# Mutating a minibinder against an HTH asnC-type domain-containing protein

Target, an HTH asnC-type domain-containing protein from unclassified Actinomycetota: MEGAVVQLDDIDWALLDELQRDGRAGFRELGRRVGLSAPAVTARVRRLEAAGIITGYRAVLEPGALGLPVLAFVRVSGAGGMEADAEFMGVAGSIPEIREVHRVTGAETYVMRVQVKTVQDLERVLRPLWRYGDTVTGVVMSMPIADRPITREMVG

Starting minibinder: MEVNLGQLLAVLAYSIEQFGEAAEETGDEKYIKGREEAKEFYEYFKKIAEKGKTVELTEEDERRLKKLAKKVEKIHHKKEPHNKIWLFPGSEDF

Structure prediction before any mutation:
């Protein structure tokens, strides 16, 4: 049972917009941008965090700059029952190159986000999982739309 | 089509290796020619990568790269028929 529902006003959305663009913006600077004192910004941001609307702040890294230029999405089919699913998740969870595993609709299908140094590394990463099903790998060549912010317009 | 140069170079490096192995195993000239074309693209895009992270491919280069990728995909899929890899957009859907 959730607690109080947060009602988002124009200032809340302005703060969310600014923070999605610059998570390191200081609260005094945010206050200047939205017309509030630093303590007033602090109170609003803390409320948005407590409500679970803001779930965290993280550095965003460029994997290519770290020698990890290859991004791939991998579909895995044919996992076969709950025991195989649990074993699959245990193995996949032990492989750091597998950055996301999504259990998608269509039963027994996973979609994984994999980041590696070379295309050859994809085989090494996926081989432990091949006993759980066939894989179909798409190597990402570009991302014409990536990580756009969530806007008030989307909520209606 | 705009492509990430780091990703494209990685695909081309893989292609060079796959064609090289296939050429050694079979002696078939098509793999020697495929390796040479992959090397040509690799050297070309390596120079462009010094100036930026992405490039807009011409329609001709897109068509040639897609054709090259399909050849590499066939080499891999013959070895791994149950674990397919698609190296370039439009060769097969993900």

All structures and binding effects described here were predicted by computation, not measured.

Variant 1. The binder mutation H82K left predicted affinity about the same. In a binder loop, His82 had rested against the target's Asp134 and formed a backbone hydrogen bond with its Thr135. Lysine only grazed them, at no evident cost. The starting design remained the parent sequence.

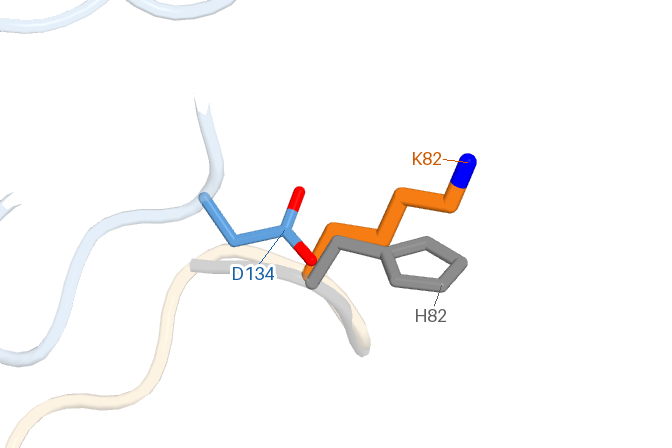
H82K beside target Asp134, with the old side chain in gray, the new one in orange and the target residue in blue. Only one of the repeated predictions is pictured each time, with dashes for its possible hydrogen bonds; a bond that most other predictions lack is treated as absent in the text.

Variant 2. E80W and W86Y together gave a predicted gain. The binder's loop residue Glu80 had sat near the like-charged target Glu123, whereas tryptophan packed against target Glu123 and Arg127 as well as Trp130. In the binder's third strand, Tyr86 kept the backbone hydrogen bonds to target Thr137 and Val139 and added contact with Val136. Relieved repulsion and broader packing may both have helped. This variant became the parent sequence.

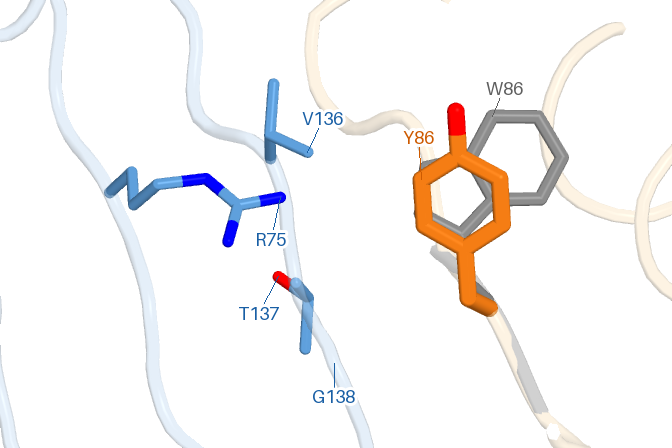
W86Y with target Arg75, Val136, Thr137 and Gly138.

Variant 3. With L87V, predicted affinity fell. The binder's Leu87, in the loop after the third strand, had packed against target Val139, but the shorter valine only brushed Val139 and Met141. A hydrogen bond from the binder's His82 backbone to target Thr135 also disappeared. Leucine's reach or shape probably suited this hydrophobic surface better, and it was retained.

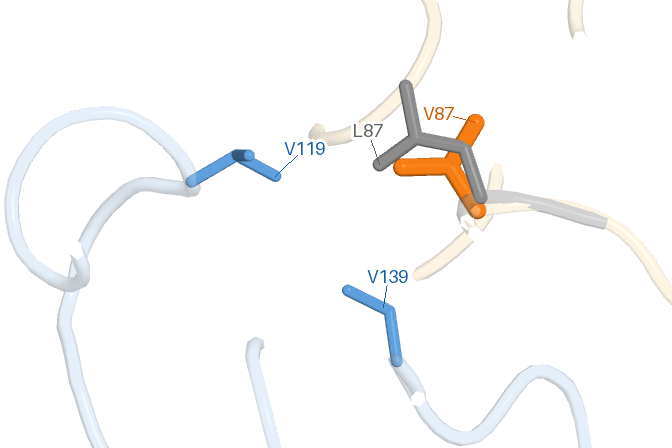
L87V with target Val119 and Val139.

Variant 4. Combining Q7F, A10L and Q18L in the binder's first helix produced a predicted loss. Phe7 lacked glutamine's hydrogen bonds to the target backbone at Leu71 and Val140, Leu10 pressed against target Pro69 and Val70, and Leu18 made no lasting contact. The binder's Glu2 lost its hold on target Ser142, as did its Asn4 and Leu8 on target Met141. The added bulk may have displaced the binder's N-terminal region, and the variant was dropped.

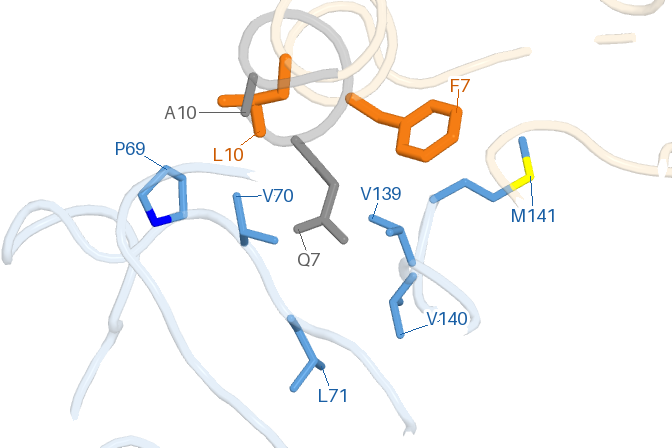
Q7F and A10L with target Pro69, Val70, Leu71 and Val139 to Met141.

Variant 5. E2N, N83D and I85E lowered predicted affinity and were not kept. The binder's Asn2 and Asp83 preserved their predecessors' contacts, while Glu85, in the third strand, still met target Thr137 but no longer Val139. Placing a charge beside that hydrophobic residue was a plausible cost, although I85E was not tested alone.

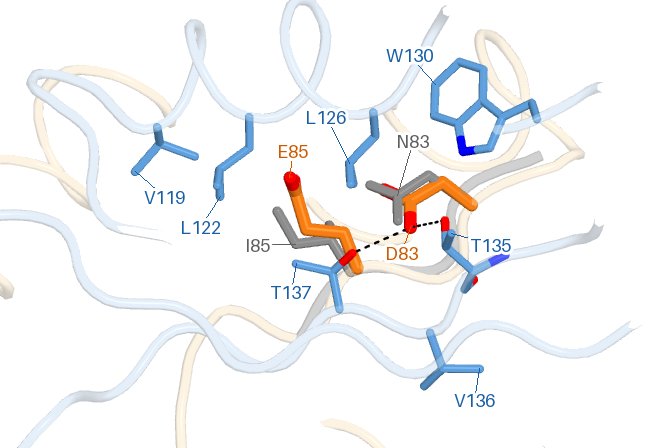
N83D and I85E with target Leu122, Leu126, Trp130, Thr135 and Thr137.

Variant 6. E2A, A10F and K84R brought a large predicted loss. The binder's Ala2 lost the backbone hydrogen bond to target Ser142, while its Arg84 maintained strand pairing with target Thr135 and Thr137. At binder position 10, phenylalanine lay against target Pro69 and Val70, which alanine had hardly reached. Crowding there may have outweighed the extra contact. The parent sequence stayed unchanged.

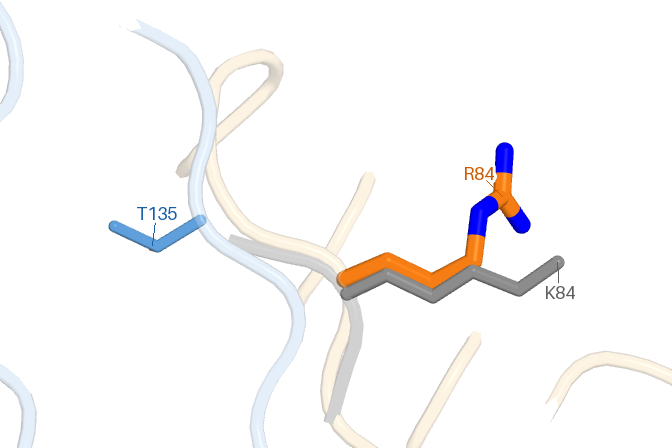
K84R with target Thr135.

Variant 7. After L8F, A10V and Y14F, all in the first helix, predicted affinity fell. Phe8 still contacted target Met141, Phe14 still covered target Val119 and Gln120, and Val10 now met target Pro69 and Val70. The binder's Glu17 and His76 even gained hydrogen bonds to target Gln120 and Glu123, respectively. These contacts did not explain the loss, though a larger residue 10 was again involved. The mutations were discarded.

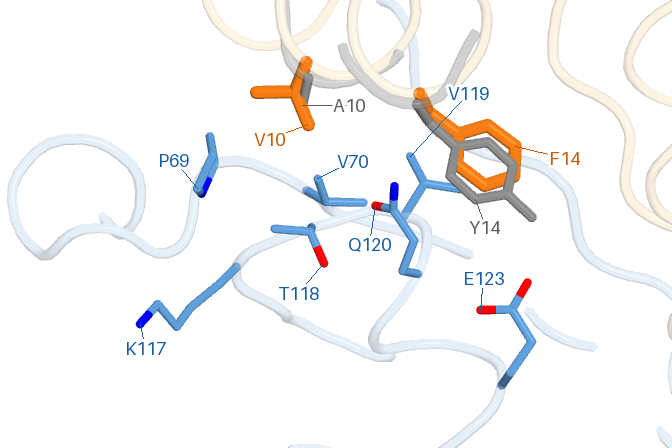
A10V and Y14F with target Pro69, Val70, Val119, Gln120 and Glu123.

Variant 8. Pairing N83K with F88H led to a predicted loss. Binder Lys83 traded asparagine's hydrogen bonds to target Thr135 and Thr137 for bonds to the backbone of Trp130 and Gly133. His88, in a binder loop, gave up phenylalanine's contact with target Met141. The binder's Val3 also left Met141, and its Trp80 left target Glu123 and Arg127. Reduced packing was a likely cause, and neither mutation was kept.

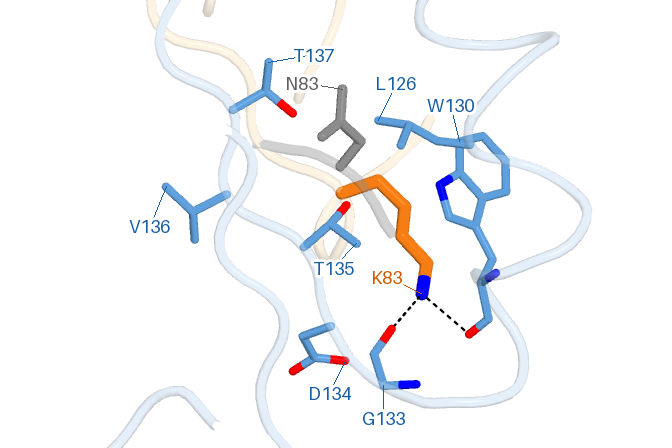
N83K with target Trp130, Gly133, Thr135 and Thr137.

Variant 9. E59K made no appreciable difference to predicted affinity. Neither residue at this position in the binder's third helix engaged the target consistently, which probably explained why reversing the charge mattered so little. The parent sequence kept Glu59.

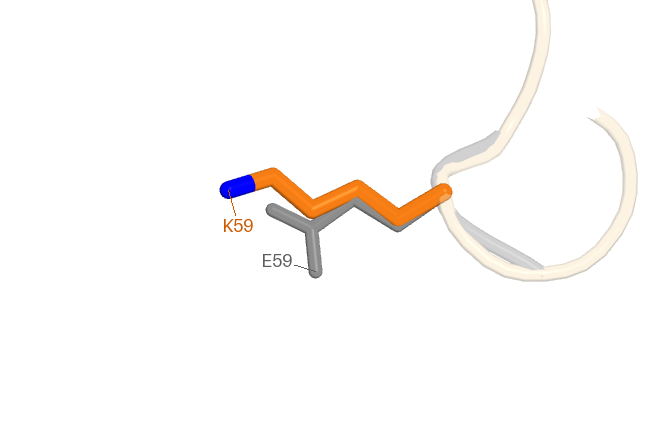
E59K, with no target residue close enough to be drawn.

Variant 10. With Q7A alone, predicted affinity rose. In the binder's first helix, Gln7 had packed against target Val70 and Val139 to Met141 and hydrogen-bonded to the backbone of Leu71 and Val140. Alanine only skimmed this surface, and binder Ile85 lost contact with target Val139, so the contacts did not account for the gain. Alanine may have eased crowding, favored the helix or avoided the cost of burying a polar amide. Q7A joined the parent sequence.

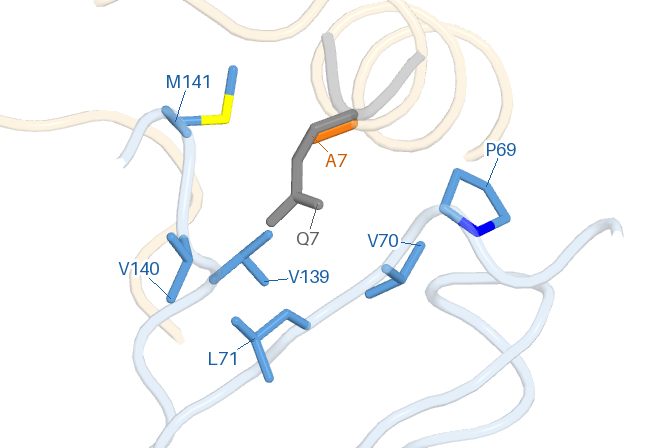
Q7A with target Pro69, Val70, Leu71 and Val139 to Met141.

Variant 11. Combining H82K, N83S and F94N produced a predicted gain. Binder Lys82 replaced histidine's hydrogen bond to target Asp134 with a salt bridge and kept the backbone pairing with Thr135. Binder Ser83 stayed against target Trp130 without asparagine's hydrogen bonds, and the terminal Asn94 lost a backbone bond to target Arg75. The binder's Tyr14 and His76 newly engaged target Glu123. The charge pairing may have helped, but H82K alone had been neutral in the starting design, so it could not take sole credit. All three mutations entered the parent sequence.

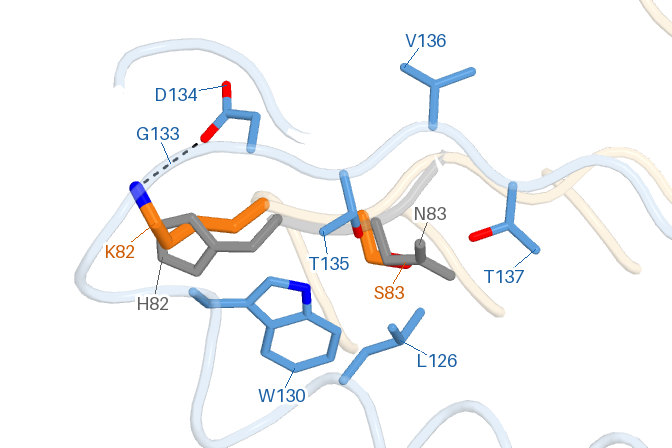
H82K and N83S with target Trp130, Asp134, Thr135 and Thr137.

Variant 12. With K53Q, W80G and L87A, predicted affinity fell sharply. Binder position 53 lay off the interface, but Gly80 gave up all of tryptophan's contacts with target Glu123, Arg127 and Trp130. Binder Ala87 settled against target Val139, while Ile85 parted from target Thr137 and Tyr14 lost its bond to target Glu123. An unanchored, more flexible loop and the removal of leucine could both have contributed. The variant was set aside.

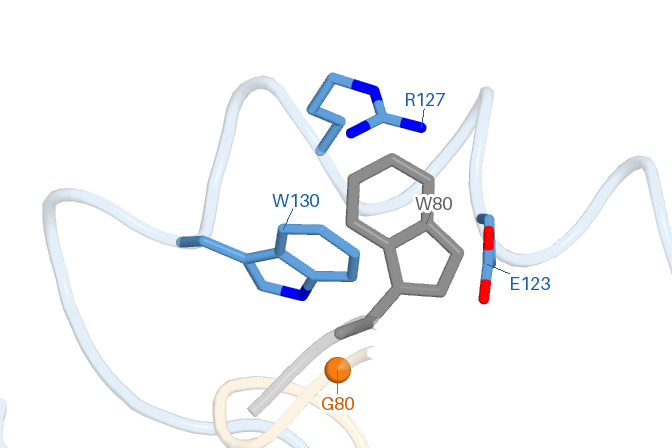
W80G with target Glu123, Arg127 and Trp130.

Variant 13. A10V, V11A and W80M resulted in a large predicted loss. In the binder's first helix, Val10 pressed on target Pro69, Val70 and Thr118, while Ala11, like valine before it, made only glancing contact. Binder Met80 still packed against target Glu123 and Trp130, but lost Arg127 and the hydrogen bond to Glu123. Either the reshaped helix face or the altered loop could have been responsible. The parent sequence stood.

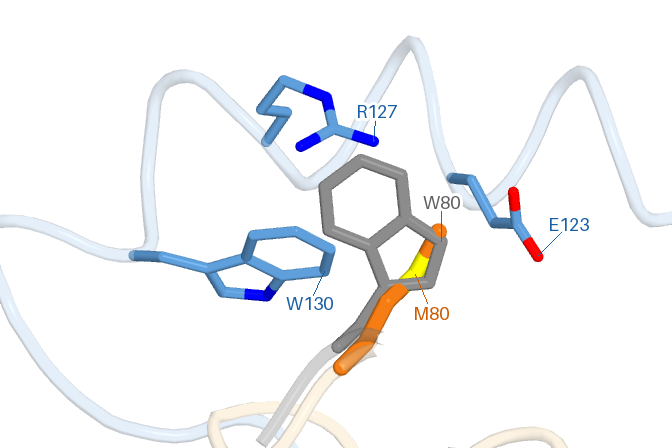
W80M with target Glu123, Arg127 and Trp130.

Variant 14. K71M with W80N left predicted affinity essentially level, and neither was adopted. Binder position 71, in the third helix, had no stable target contact before or after. Asn80 retained only the packing against target Trp130, suggesting that tryptophan's other contacts were dispensable and that the helix mutations may have driven the loss in variant 13.

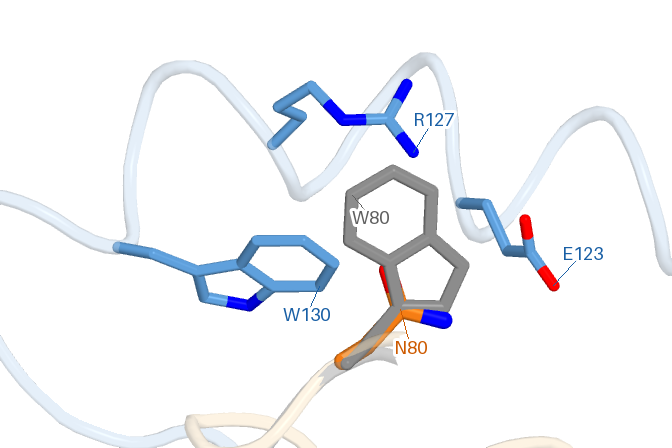
W80N with target Glu123, Arg127 and Trp130.

Variant 15. Y44K and W80N gave neither a predicted gain nor a loss. Position 44, in the binder's second helix, stayed out of the interface, and Asn80 again rested on target Trp130 alone. The repeat made compensation by the accompanying mutation less likely. The parent sequence was retained.

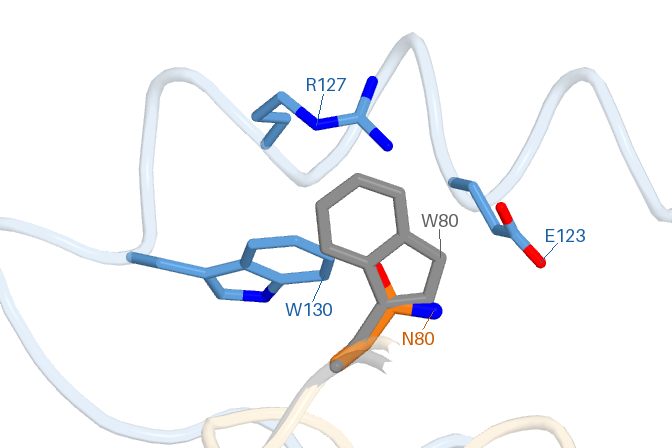
W80N near target Glu123, Arg127 and Trp130.

Variant 16. When G52D accompanied W80N, predicted affinity held steady and the parent sequence stayed as it was. The binder's loop position 52 made no persistent contact either way, and Asn80 kept its place against target Trp130. This tolerance for asparagine suggested that any benefit of E80W had come more from removing a negative charge than from adding a large ring.

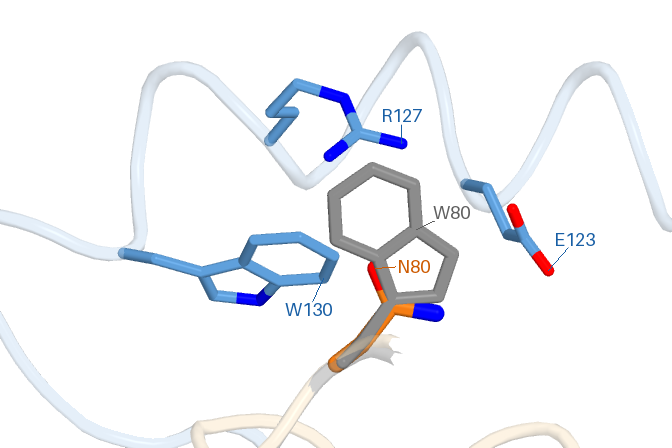
W80N alongside target Glu123, Arg127 and Trp130.

Variant 17. L87E caused a predicted loss and was not carried forward. At this binder loop position, leucine and glutamate both made only light contact with target Val119, Val139 and Met141, so the contacts offered no explanation. Those neighbors are all hydrophobic, however, and a carboxylate among them would probably shed water without finding a polar partner.

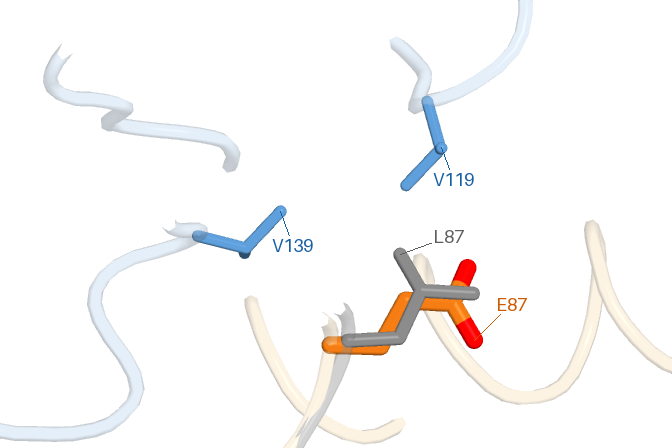
L87E with target Val119 and Val139.

The best design was variant 11, carrying Q7A, E80W, H82K, N83S, W86Y and F94N. It showed a large predicted gain over the start, and its interface was modelled with confidence.

Final minibinder: MEVNLGALLAVLAYSIEQFGEAAEETGDEKYIKGREEAKEFYEYFKKIAEKGKTVELTEEDERRLKKLAKKVEKIHHKKWPKSKIYLFPGSEDN

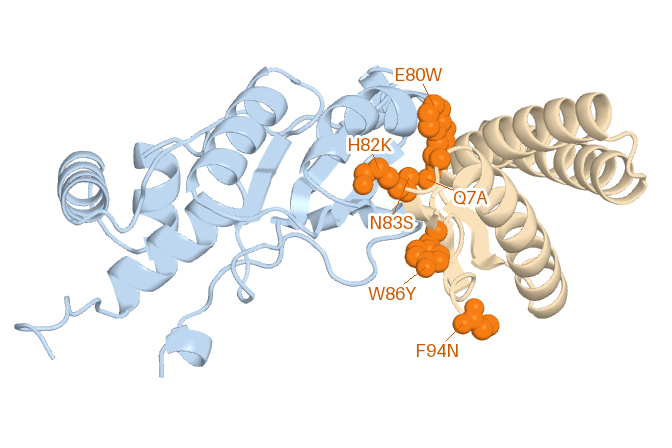
The whole final complex, with the target in pale blue, the binder in pale orange and the side chains that differ from the start as orange spheres.

The predictions favored a binder that paired its backbone with the target's: binder Lys82, Lys84 and Tyr86 along target Thr135, Thr137 and Val139, and binder Asn4 with target Met141. Nonpolar packing surrounded this pairing, with binder Val3, Leu8 and Pro89 on target Met141, Ile85 on target Thr137 and Tyr86 on target Val136. The binder's aromatic Tyr14 lay across target Val119, Gln120 and Glu123.

At binder position 80, the predictions favored an uncharged side chain reaching target Trp130, with tryptophan and asparagine serving about equally. They also favored a small residue at 7, leucine at 87 and, in combination with Ser83 and Asn94, a lysine at 82 facing target Asp134. They disfavored valine or glutamate at binder position 87. Every variant that enlarged binder Ala10 also lost predicted affinity, as did those carrying Gly80, Lys83, Glu85 or His88, although these warnings were less certain because each came with other mutations.